# Substitutions in a minibinder against a CopG domain-containing protein

The target was the ribbon-helix-helix protein CopG domain-containing protein from Oscillospiraceae.

Target sequence: MKAEVSPLGKNVYSLVLLDDVVDAVDRLACERSVSRSSLVNQILAKYLSCPIPETRIHDIFSCMESMLAEIDNFKIREQPNSSMVTIRSSIHYRYRPTVRYTLELYRKYEPYIGGLRAAFRTQNSSLLQISEDFFHFWQELENQLIGPYFAGREVPSSAEPGRYTRRLRCPKNENDRTCEKSAHAILCYLHEFDSALKEYLGASESGSNLKKAEHKIKREYLEYLKNAIIL

Starting binder sequence: MRRRRFDDDDDDEEDDEEYILELMLEAAMELLEEVLEELEEGDDDDDPEDREERREKIERKLELAAMIFEIYLEELEEAEKKRR

The two are predicted to dock like this:
């Protein structure tokens, strides 16, 4: 039977399937919080090696998990749903708070492959203020150094007390879009952000010159860029 | 971490745009030096996959260097407009 063409590249197809198989699919779909159709597409695409957004997202997260297993400073990982992962990092600051990174990957990867959020779980007003100061510093730094890669010459981000969000650019070069390179680029960016945040907070806590810390962060960012895939 | 033996001079300056522009030019020069090194080392490379990887690395570094120069020239043009 001929299926009608859908504007979304999806069509309705009629299939005769075993009830026991469909029941198993539905149980797994429920566990993964996806529809029956979505899970069937993912299973078939994986088995047939057919690229679809769900497979791409899964593969990027799988690569990231492998890479994170080799890094101790990001010790706890959670995956609240199939398109998000949460990574925690401990900070040497009063009461040893954690910063929580949430990465979301989009199904439509152009012009952005996803978004990154950094958030503190704290009520310490000093930490919240210093973190917001850092986020504004980081925004200005990125707009100056890599703004030309983005529409409007601004990196899409927002900064609030204890919360930072930033969209991740889809690289122009198709060779930089593999799952391995995407995972590596995301983790390198996260590592650079986390390192800079810790350095800024450390300088603030010890009473050190923040301007000196800012200059050091700028130098480290430029060094990071030399081998980076710009997201 | 980048080695800066004499950073103890303490540019305790404000967010000086001149400082960041100097860092950008330094980074662009280092990128060009790295490209030259890649070109010299590549003469002994026969593997097609390694040659393609080296080409991609060189291209990426040149693109970044070009963008840095573009930003620098734009900042110089902006400074000239403010003097008018």
């Amino acid at each position: 039977m001929k299926a009608e063409v859908s504007p979304l590249g999806k069509n309705v197809y009629s299939l005769v399937l075993l009830d026991d198989v469909v029941d198993a699919v539905d149980r797994l779909a429920c566990e993964r919080s996806v529809s029956r159709s979505s899970l069937v597409n993912q299973i078939l695409a994986k088995y047939l090696s057919c690229p679809i957004p769900e497979t791409r997202i899964h593969d990027i997260f799988s690569c990231m998990e492998s890479m994170l297993a080799e890094i101790d400073n990001f010790k706890i990982r959670e995956q609240p749903n199939s398109s998000m992962v949460t990574i925690r990092s401990s900070i040497h600051y009063r009461y040893r708070p954690t910063v929580r990174y949430t990465l979301e990957l989009y199904r439509k990867y152009e012009p952005y492959i996803g978004g990154l959020r950094a958030a503190f779980r704290t009520q310490n007003s000093s930490l919240l203020q210093i973190s917001e100061d850092f986020f504004h510093f980081w925004q200005e730094l990125e707009n100056q150094l890599i703004g030309p890669y983005f529409a409007g010459r601004e990196v899409p981000s927002s900064a609030e007390p204890g919360r930072y969000t930033r969209r991740l650019r889809c690289p122009k070069n198709e060779n930089d879009r593999t799952c391995e390179k995407s995972a590596h680029a995301i983790l390198c960016y996260l590592h650079e952000f986390d390192s800079a945040l810790k350095e800024y907070l450390g300088a603030s806590e010890s009473g050190s010159n923040l301007k000196k810390a800012e200059h050091k962060i700028k130098r480290e960012y430029l060094e990071y860029l030399k081998n980076a895939i710009i997201l | 971490m980048r080695r800066r033996r004499f950073d103890d001079d303490d540019d305790d300056e404000e967010d000086d745009e001149e400082y960041i522009l100097e860092l950008m030019l330094e980074a662009a020069m280092e990128l060009l030096e790295e490209v030259l090194e890649e070109l010299e080392e590549g003469d002994d490379d026969d593997d097609p996959e390694d040659r393609e990887e080296r080409r991609e690395k060189i291209e990426r570094k040149l693109e970044l260097a070009a963008m840095i120069f573009e930003i620098y020239l734009e900042e110089l043009e902006e400074a000239e407009k403010k003097r008018r």

All structures and binding outcomes were estimated by computation, and none was measured.

## 1. Met1→Asn and Glu74→Trp

Binder Met1 lay in a loop and Glu74 in helix 2; their contacts were unknown because the starting design could not be placed reliably on the target. Met1→Asn with Glu74→Trp was predicted to weaken affinity. The mutant also lacked a reliable placement, leaving the decline unexplained, and the starting design remained the baseline.

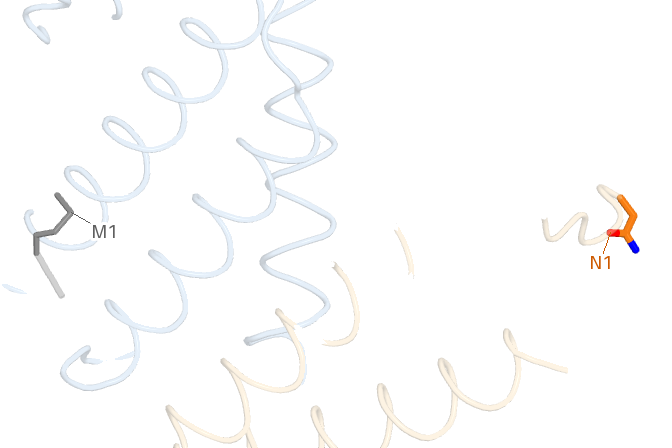
Met1→Asn, with the old binder overlaid on the new pose (old side chain gray, new orange); target residues, blue in other close-ups, are too distant to appear. The close-ups each come from a single predicted structure, whose polar contacts are dashed; the text follows the consensus of the predictions, so the two can differ.

## 2. Asp16→Pro and Ala27→Thr

Binder Asp16 and Ala27, both in helix 1, likewise had no assignable contacts. With Asp16→Pro and Ala27→Thr introduced, predicted affinity rose, and both were carried forward. Pro16 grazed target Lys211 and Lys218, while Thr27 packed against target Leu222 and Lys226. Threonine may have supplied packing surface and proline may have defined the start of the helix, but neither was tested alone.

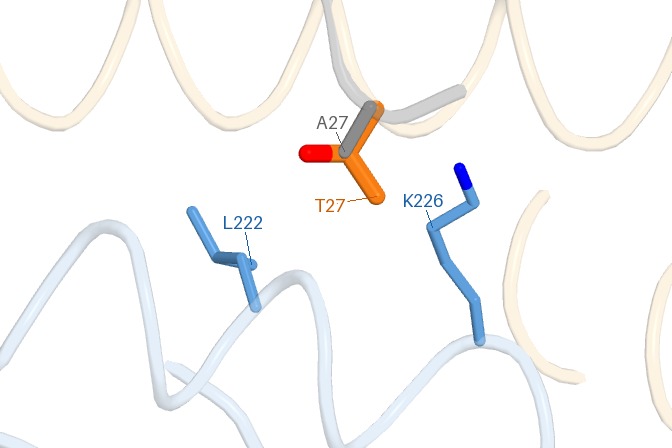
Ala27→Thr with target Leu222 and Lys226.

## 3. Glu13→Thr

Binder Glu13 sat in a loop without persistent target contacts. Glu13→Thr gave essentially no predicted change from the baseline and was not kept. Thr13 was equally unengaged, which probably explained the tolerance, although binder Glu63 lost its packing against target Tyr149.

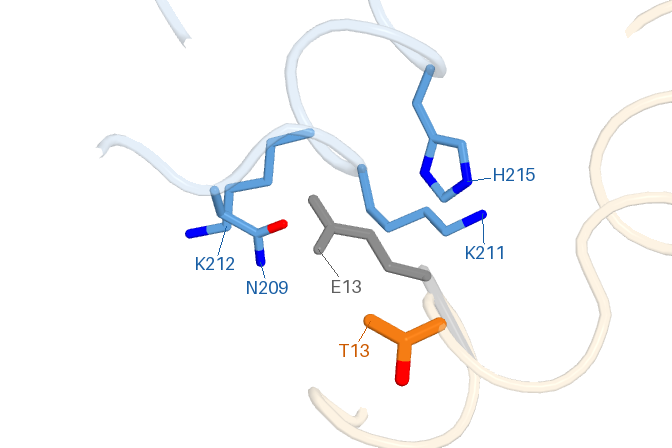
Glu13→Thr with target Asn209, Lys211, Lys212 and His215.

## 4. Lys61→Tyr

Binder Lys61, in helix 2, hydrogen-bonded to target Asn227 and the backbone of target Lys226. Lys61→Tyr was predicted to weaken affinity greatly, so the baseline stood. The mutant had no dependable binding mode. A rigid aromatic ring probably could not reproduce the bonds donated by lysine's flexible, amine-tipped chain.

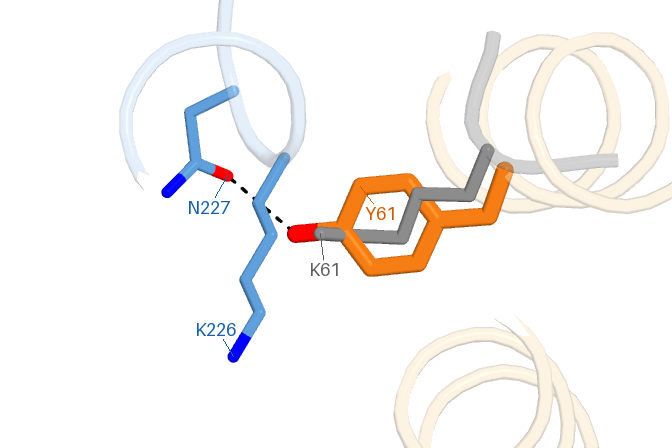
Lys61→Tyr with target Lys226 and Asn227.

## 5. Glu56→Thr

Binder Glu56, in helix 2, packed against and hydrogen-bonded to target Asn175. It formed a salt bridge with target Lys181 but lay near the similarly charged target Asp176. With Glu56→Thr introduced, predicted affinity rose sharply, and the mutant became the baseline.

Thr56 kept both interactions with Asn175, while binder Glu52 gained a hydrogen bond to Asn175 and binder Glu53 took over the bridge to Lys181. The small, neutral side chain probably relieved repulsion from Asp176 while preserving the polar contact.

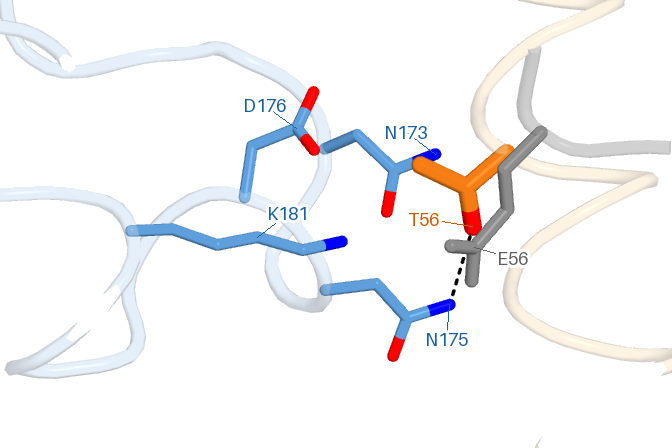
Glu56→Thr with target Asn173, Asn175, Asp176 and Lys181.

## 6. Met67→Ile

Binder Met67, in helix 2, rested against target Ile146, Pro148 and Tyr149. Met67→Ile amounted to no clear predicted change from the baseline and was not adopted. Ile67 retained Pro148 and Tyr149 but no longer reached Ile146, suggesting that this last contact contributed little.

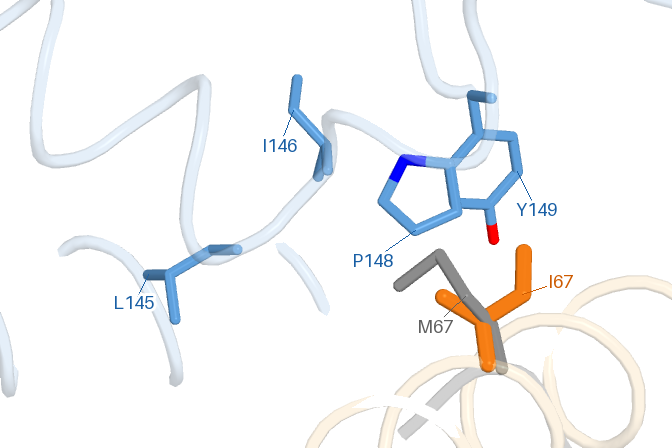
Met67→Ile with target Leu145, Ile146, Pro148 and Tyr149.

## 7. Glu53→Asp and Glu63→Met

In binder helix 2, Glu53 formed a salt bridge with target Lys181, and Glu63 lay against target Tyr149. Glu53→Asp with Glu63→Met was predicted to weaken affinity, and neither was kept. Asp53 preserved the bridge, but Met63 only brushed Tyr149, and binder Thr56 stopped packing against target Asn175. Looser packing may have caused the decline, although this mutant did not separate the substitutions.

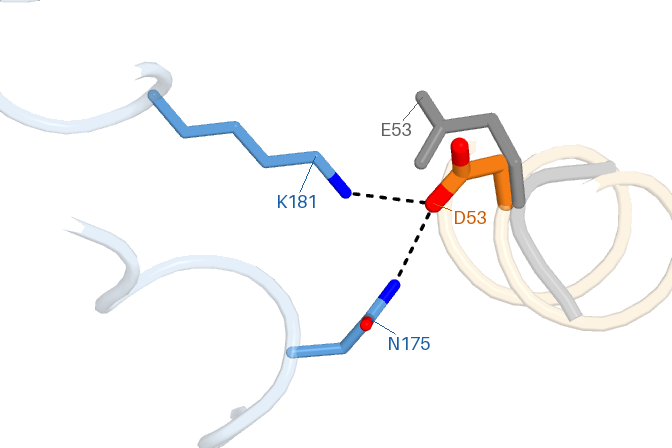
Glu53→Asp with target Asn175 and Lys181.

## 8. Glu53→Asp and Met67→Leu

In the baseline, binder Glu53 paired with target Lys181, and binder Met67 contacted target Ile146, Pro148 and Tyr149. With Glu53→Asp and Met67→Leu introduced, predicted affinity held about steady, and the baseline was retained.

Asp53 kept the salt bridge and hydrogen-bonded to target Asn175, while Leu67 kept only Pro148 and Tyr149. Elsewhere in the binder, Glu52 lost its bond to Asn175, Thr56 gained packing against target Asn173, and Arg60 no longer lay near the positive Lys181. Both conservative substitutions seemed tolerated, though opposing effects could have cancelled.

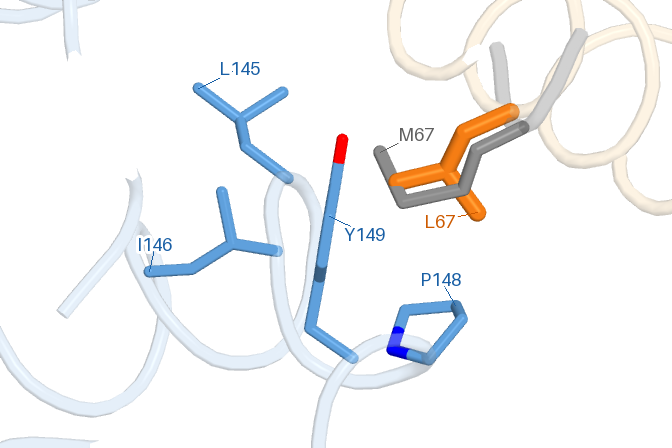
Met67→Leu with target Leu145, Ile146, Pro148 and Tyr149.

## 9. Thr56→Arg

Binder Thr56 packed against and hydrogen-bonded to target Asn175. Thr56→Arg was a large predicted regression from the baseline and was discarded. Arg56 kept the packing, lost the hydrogen bond and brought positive charge near target Lys181. Binder Glu52 also lost its bond to Asn175, and binder Arg60 its packing against target Asp176 and Ile229. With both Asp176 and Lys181 nearby, a long side chain of either charge probably met repulsion here.

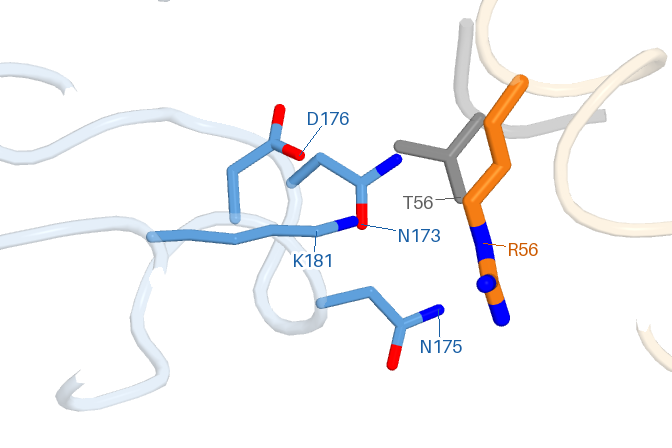
Thr56→Arg with target Asn173, Asn175, Asp176 and Lys181.

## 10. Leu31→Ala and Glu53→Asp

Binder Leu31, in helix 1, leaned on target Lys226, while binder Glu53 bridged to target Lys181. Leu31→Ala with Glu53→Asp was predicted to weaken affinity, so the baseline stood.

Asp53 kept its bridge, but Ala31 made no lasting contact. Binder Thr27 lost its packing against target Leu222, and binder Glu34 its salt bridge to Lys226. New packing of binder Met67 against target Leu145, and separation of binder Glu30 from the like-charged target Glu223, apparently did not compensate. Because Asp53 had seemed tolerated in mutant 8, shortening Leu31 was the likelier cause, though it was not isolated.

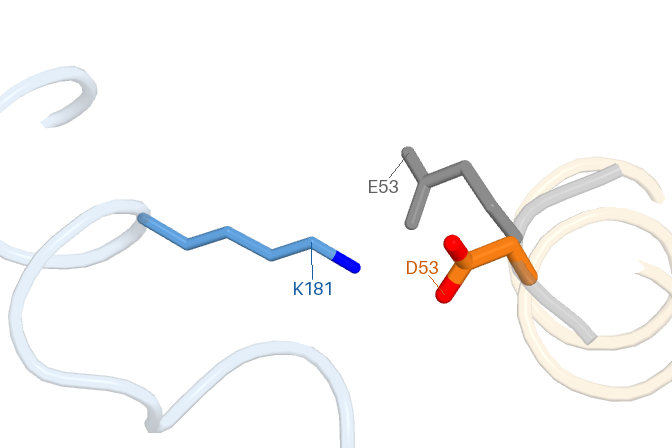
Glu53→Asp with target Lys181.

## 11. Leu64→Pro

Binder Leu64, within helix 2, made hydrophobic contact with target Leu225. With Leu64→Pro introduced, predicted affinity fell steeply, and leucine was retained. The mutant could not be positioned with confidence. Proline lacks the backbone amide hydrogen needed within a helix, so it probably distorted helix 2 as well as removing the leucine's packing.

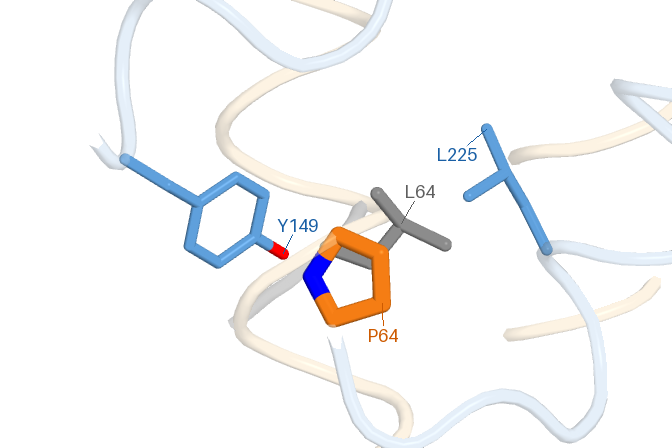
Leu64→Pro with target Tyr149 and Leu225.

## 12. Glu34→Gln and Glu74→Asp

Binder Glu34 (helix 1) and Glu74 (helix 2) formed salt bridges with target Lys226 and Arg153, respectively. Glu34→Gln with Glu74→Asp gave no appreciable predicted change from the baseline, and neither was kept. Both bridges disappeared: Gln34 only skimmed target Lys226 and Asn227, and Asp74 scarcely reached Arg153. The bridges may have been worth little, as is common near solvent, or new packing of binder Glu30 against Lys226 may have offset their loss.

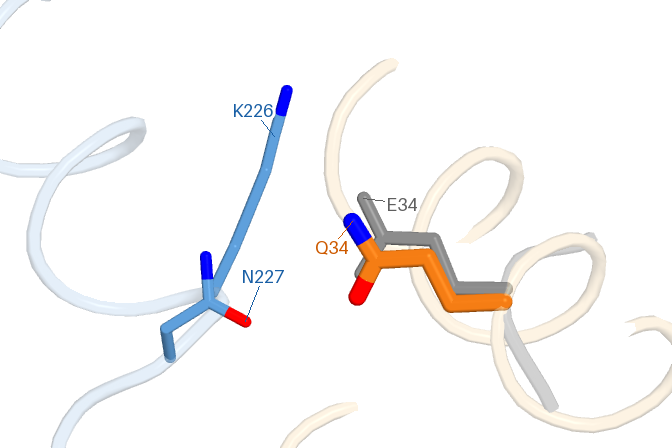
Glu34→Gln with target Lys226 and Asn227.

## 13. Leu23→Phe and Glu53→Met

Binder Leu23, in helix 1, packed against target Arg219 and Leu222, and binder Glu53 paired with target Lys181. Leu23→Phe with Glu53→Met was predicted to weaken affinity severely, and both were discarded. No reliable arrangement of the complex emerged. Phenylalanine may have crowded its site, and methionine could not form a salt bridge, but their shares of the loss were unresolved.

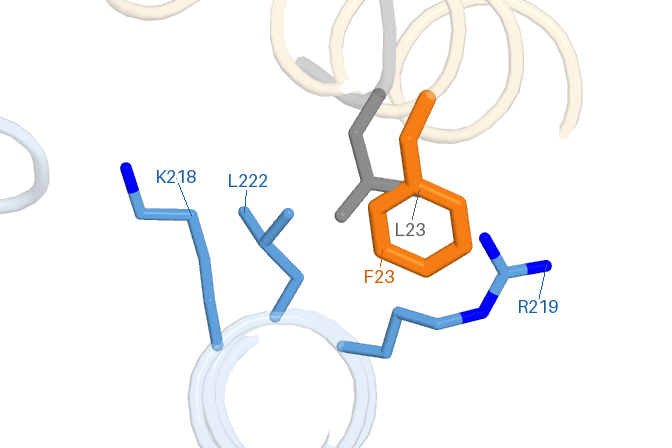
Leu23→Phe with target Lys218, Arg219 and Leu222.

## 14. Ile68→Leu

Binder Ile68, in helix 2, had no consistent contact with the target. With Ile68→Leu introduced, predicted affinity rose, and this mutant became the baseline. Leu68 packed against target Leu222, binder Leu23 gained packing against target Lys218, and binder Glu63 formed a salt bridge with target Lys172. Leucine branches farther from the backbone and favors helices more than isoleucine does, which may have let it settle against Leu222.

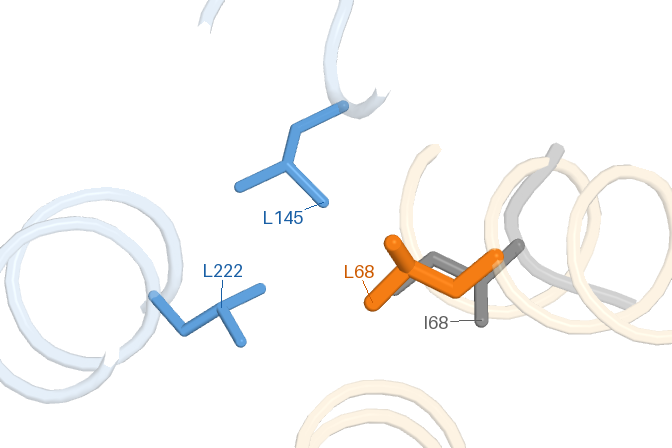
Ile68→Leu with target Leu145 and Leu222.

## 15. Met67→Val

Binder Met67 now rested on target Pro148 and Tyr149. Met67→Val represented little or no predicted change from the baseline and was not adopted. Val67 kept both contacts, and a backbone hydrogen bond appeared between binder Leu64 and target Tyr149. As with isoleucine and leucine, this patch seemed to accept nonpolar side chains of varied shape.

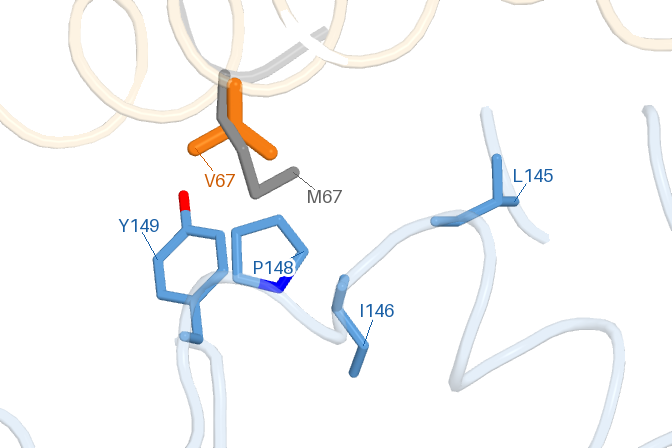
Met67→Val with target Leu145, Ile146, Pro148 and Tyr149.

## 16. Asp9→Ser and Lys61→Ala

Binder Asp9, in a loop, lightly touched target Lys212, while binder Lys61 hydrogen-bonded to target Asn227 and the Lys226 backbone. Asp9→Ser with Lys61→Ala was predicted to weaken affinity, and neither was kept. Neither new residue held a target contact, and binder Glu34 lost its bridge to Lys226. Loss of the lysine's hydrogen bonds was the more plausible cause, consistent with mutant 4, although Asp9→Ser may have contributed.

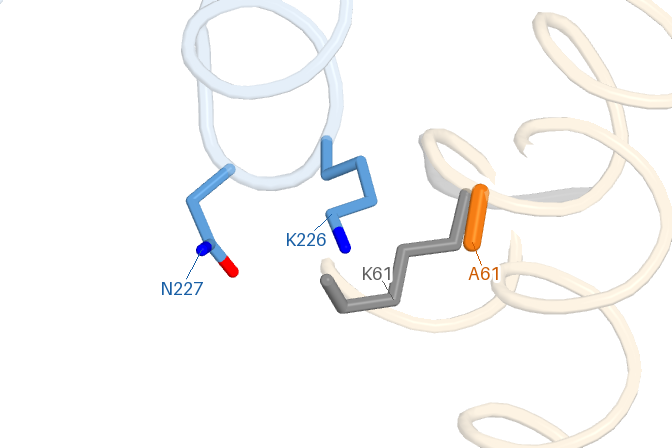
Lys61→Ala with target Lys226 and Asn227.

## Final design and target preferences

The best design was mutant 14, which carried Asp16→Pro, Ala27→Thr, Glu56→Thr and Ile68→Leu. It was predicted to bind far better than the starting design, with a confidently modelled interface.

Final binder sequence: MRRRRFDDDDDDEEDPEEYILELMLETAMELLEEVLEELEEGDDDDDPEDREERRTKIERKLELAAMLFEIYLEELEEAEKKRR

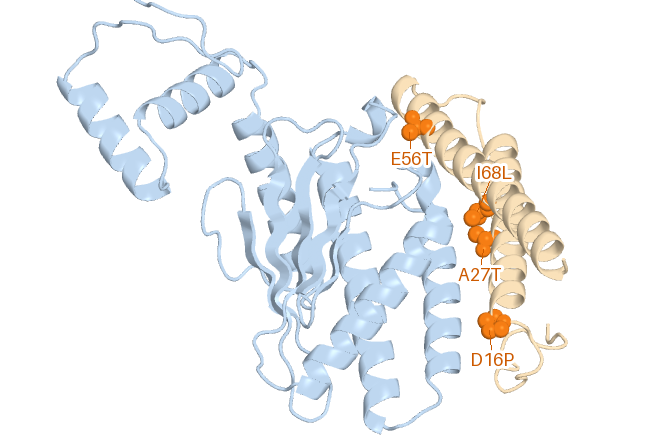
The final complex, with the target pale blue, the binder pale orange and side chains that differ from the start as orange spheres.

The predictions favored two binder helices presenting mostly aliphatic side chains. On helix 1, Leu23, Thr27 and Leu31 covered the surface around target Leu222 and Lys226. On helix 2, Leu64 met target Tyr149 and Leu225, and leucine at 68 reached Leu222 where isoleucine had not. Position 67, against target Pro148 and Tyr149, accepted Met, Ile, Val and apparently Leu. Binder Ile20, Met24 and Ile71 packed around target Leu145 but were never varied.

Among polar binder positions, the predictions favored lysine at 61, bonding to target Asn227 and the Lys226 backbone, and a small, neutral hydrogen-bonding residue at 56, beside target Asn175. Either Glu or Asp at 53 could pair with target Lys181, while the salt bridges from 34 and 74 appeared dispensable. The predictions disfavored long charged residues at 56, tyrosine at 61 and proline at 64. Paired substitutions argued less firmly against Phe23, Ala31, Met53, Ala61 and Met63 in the binder.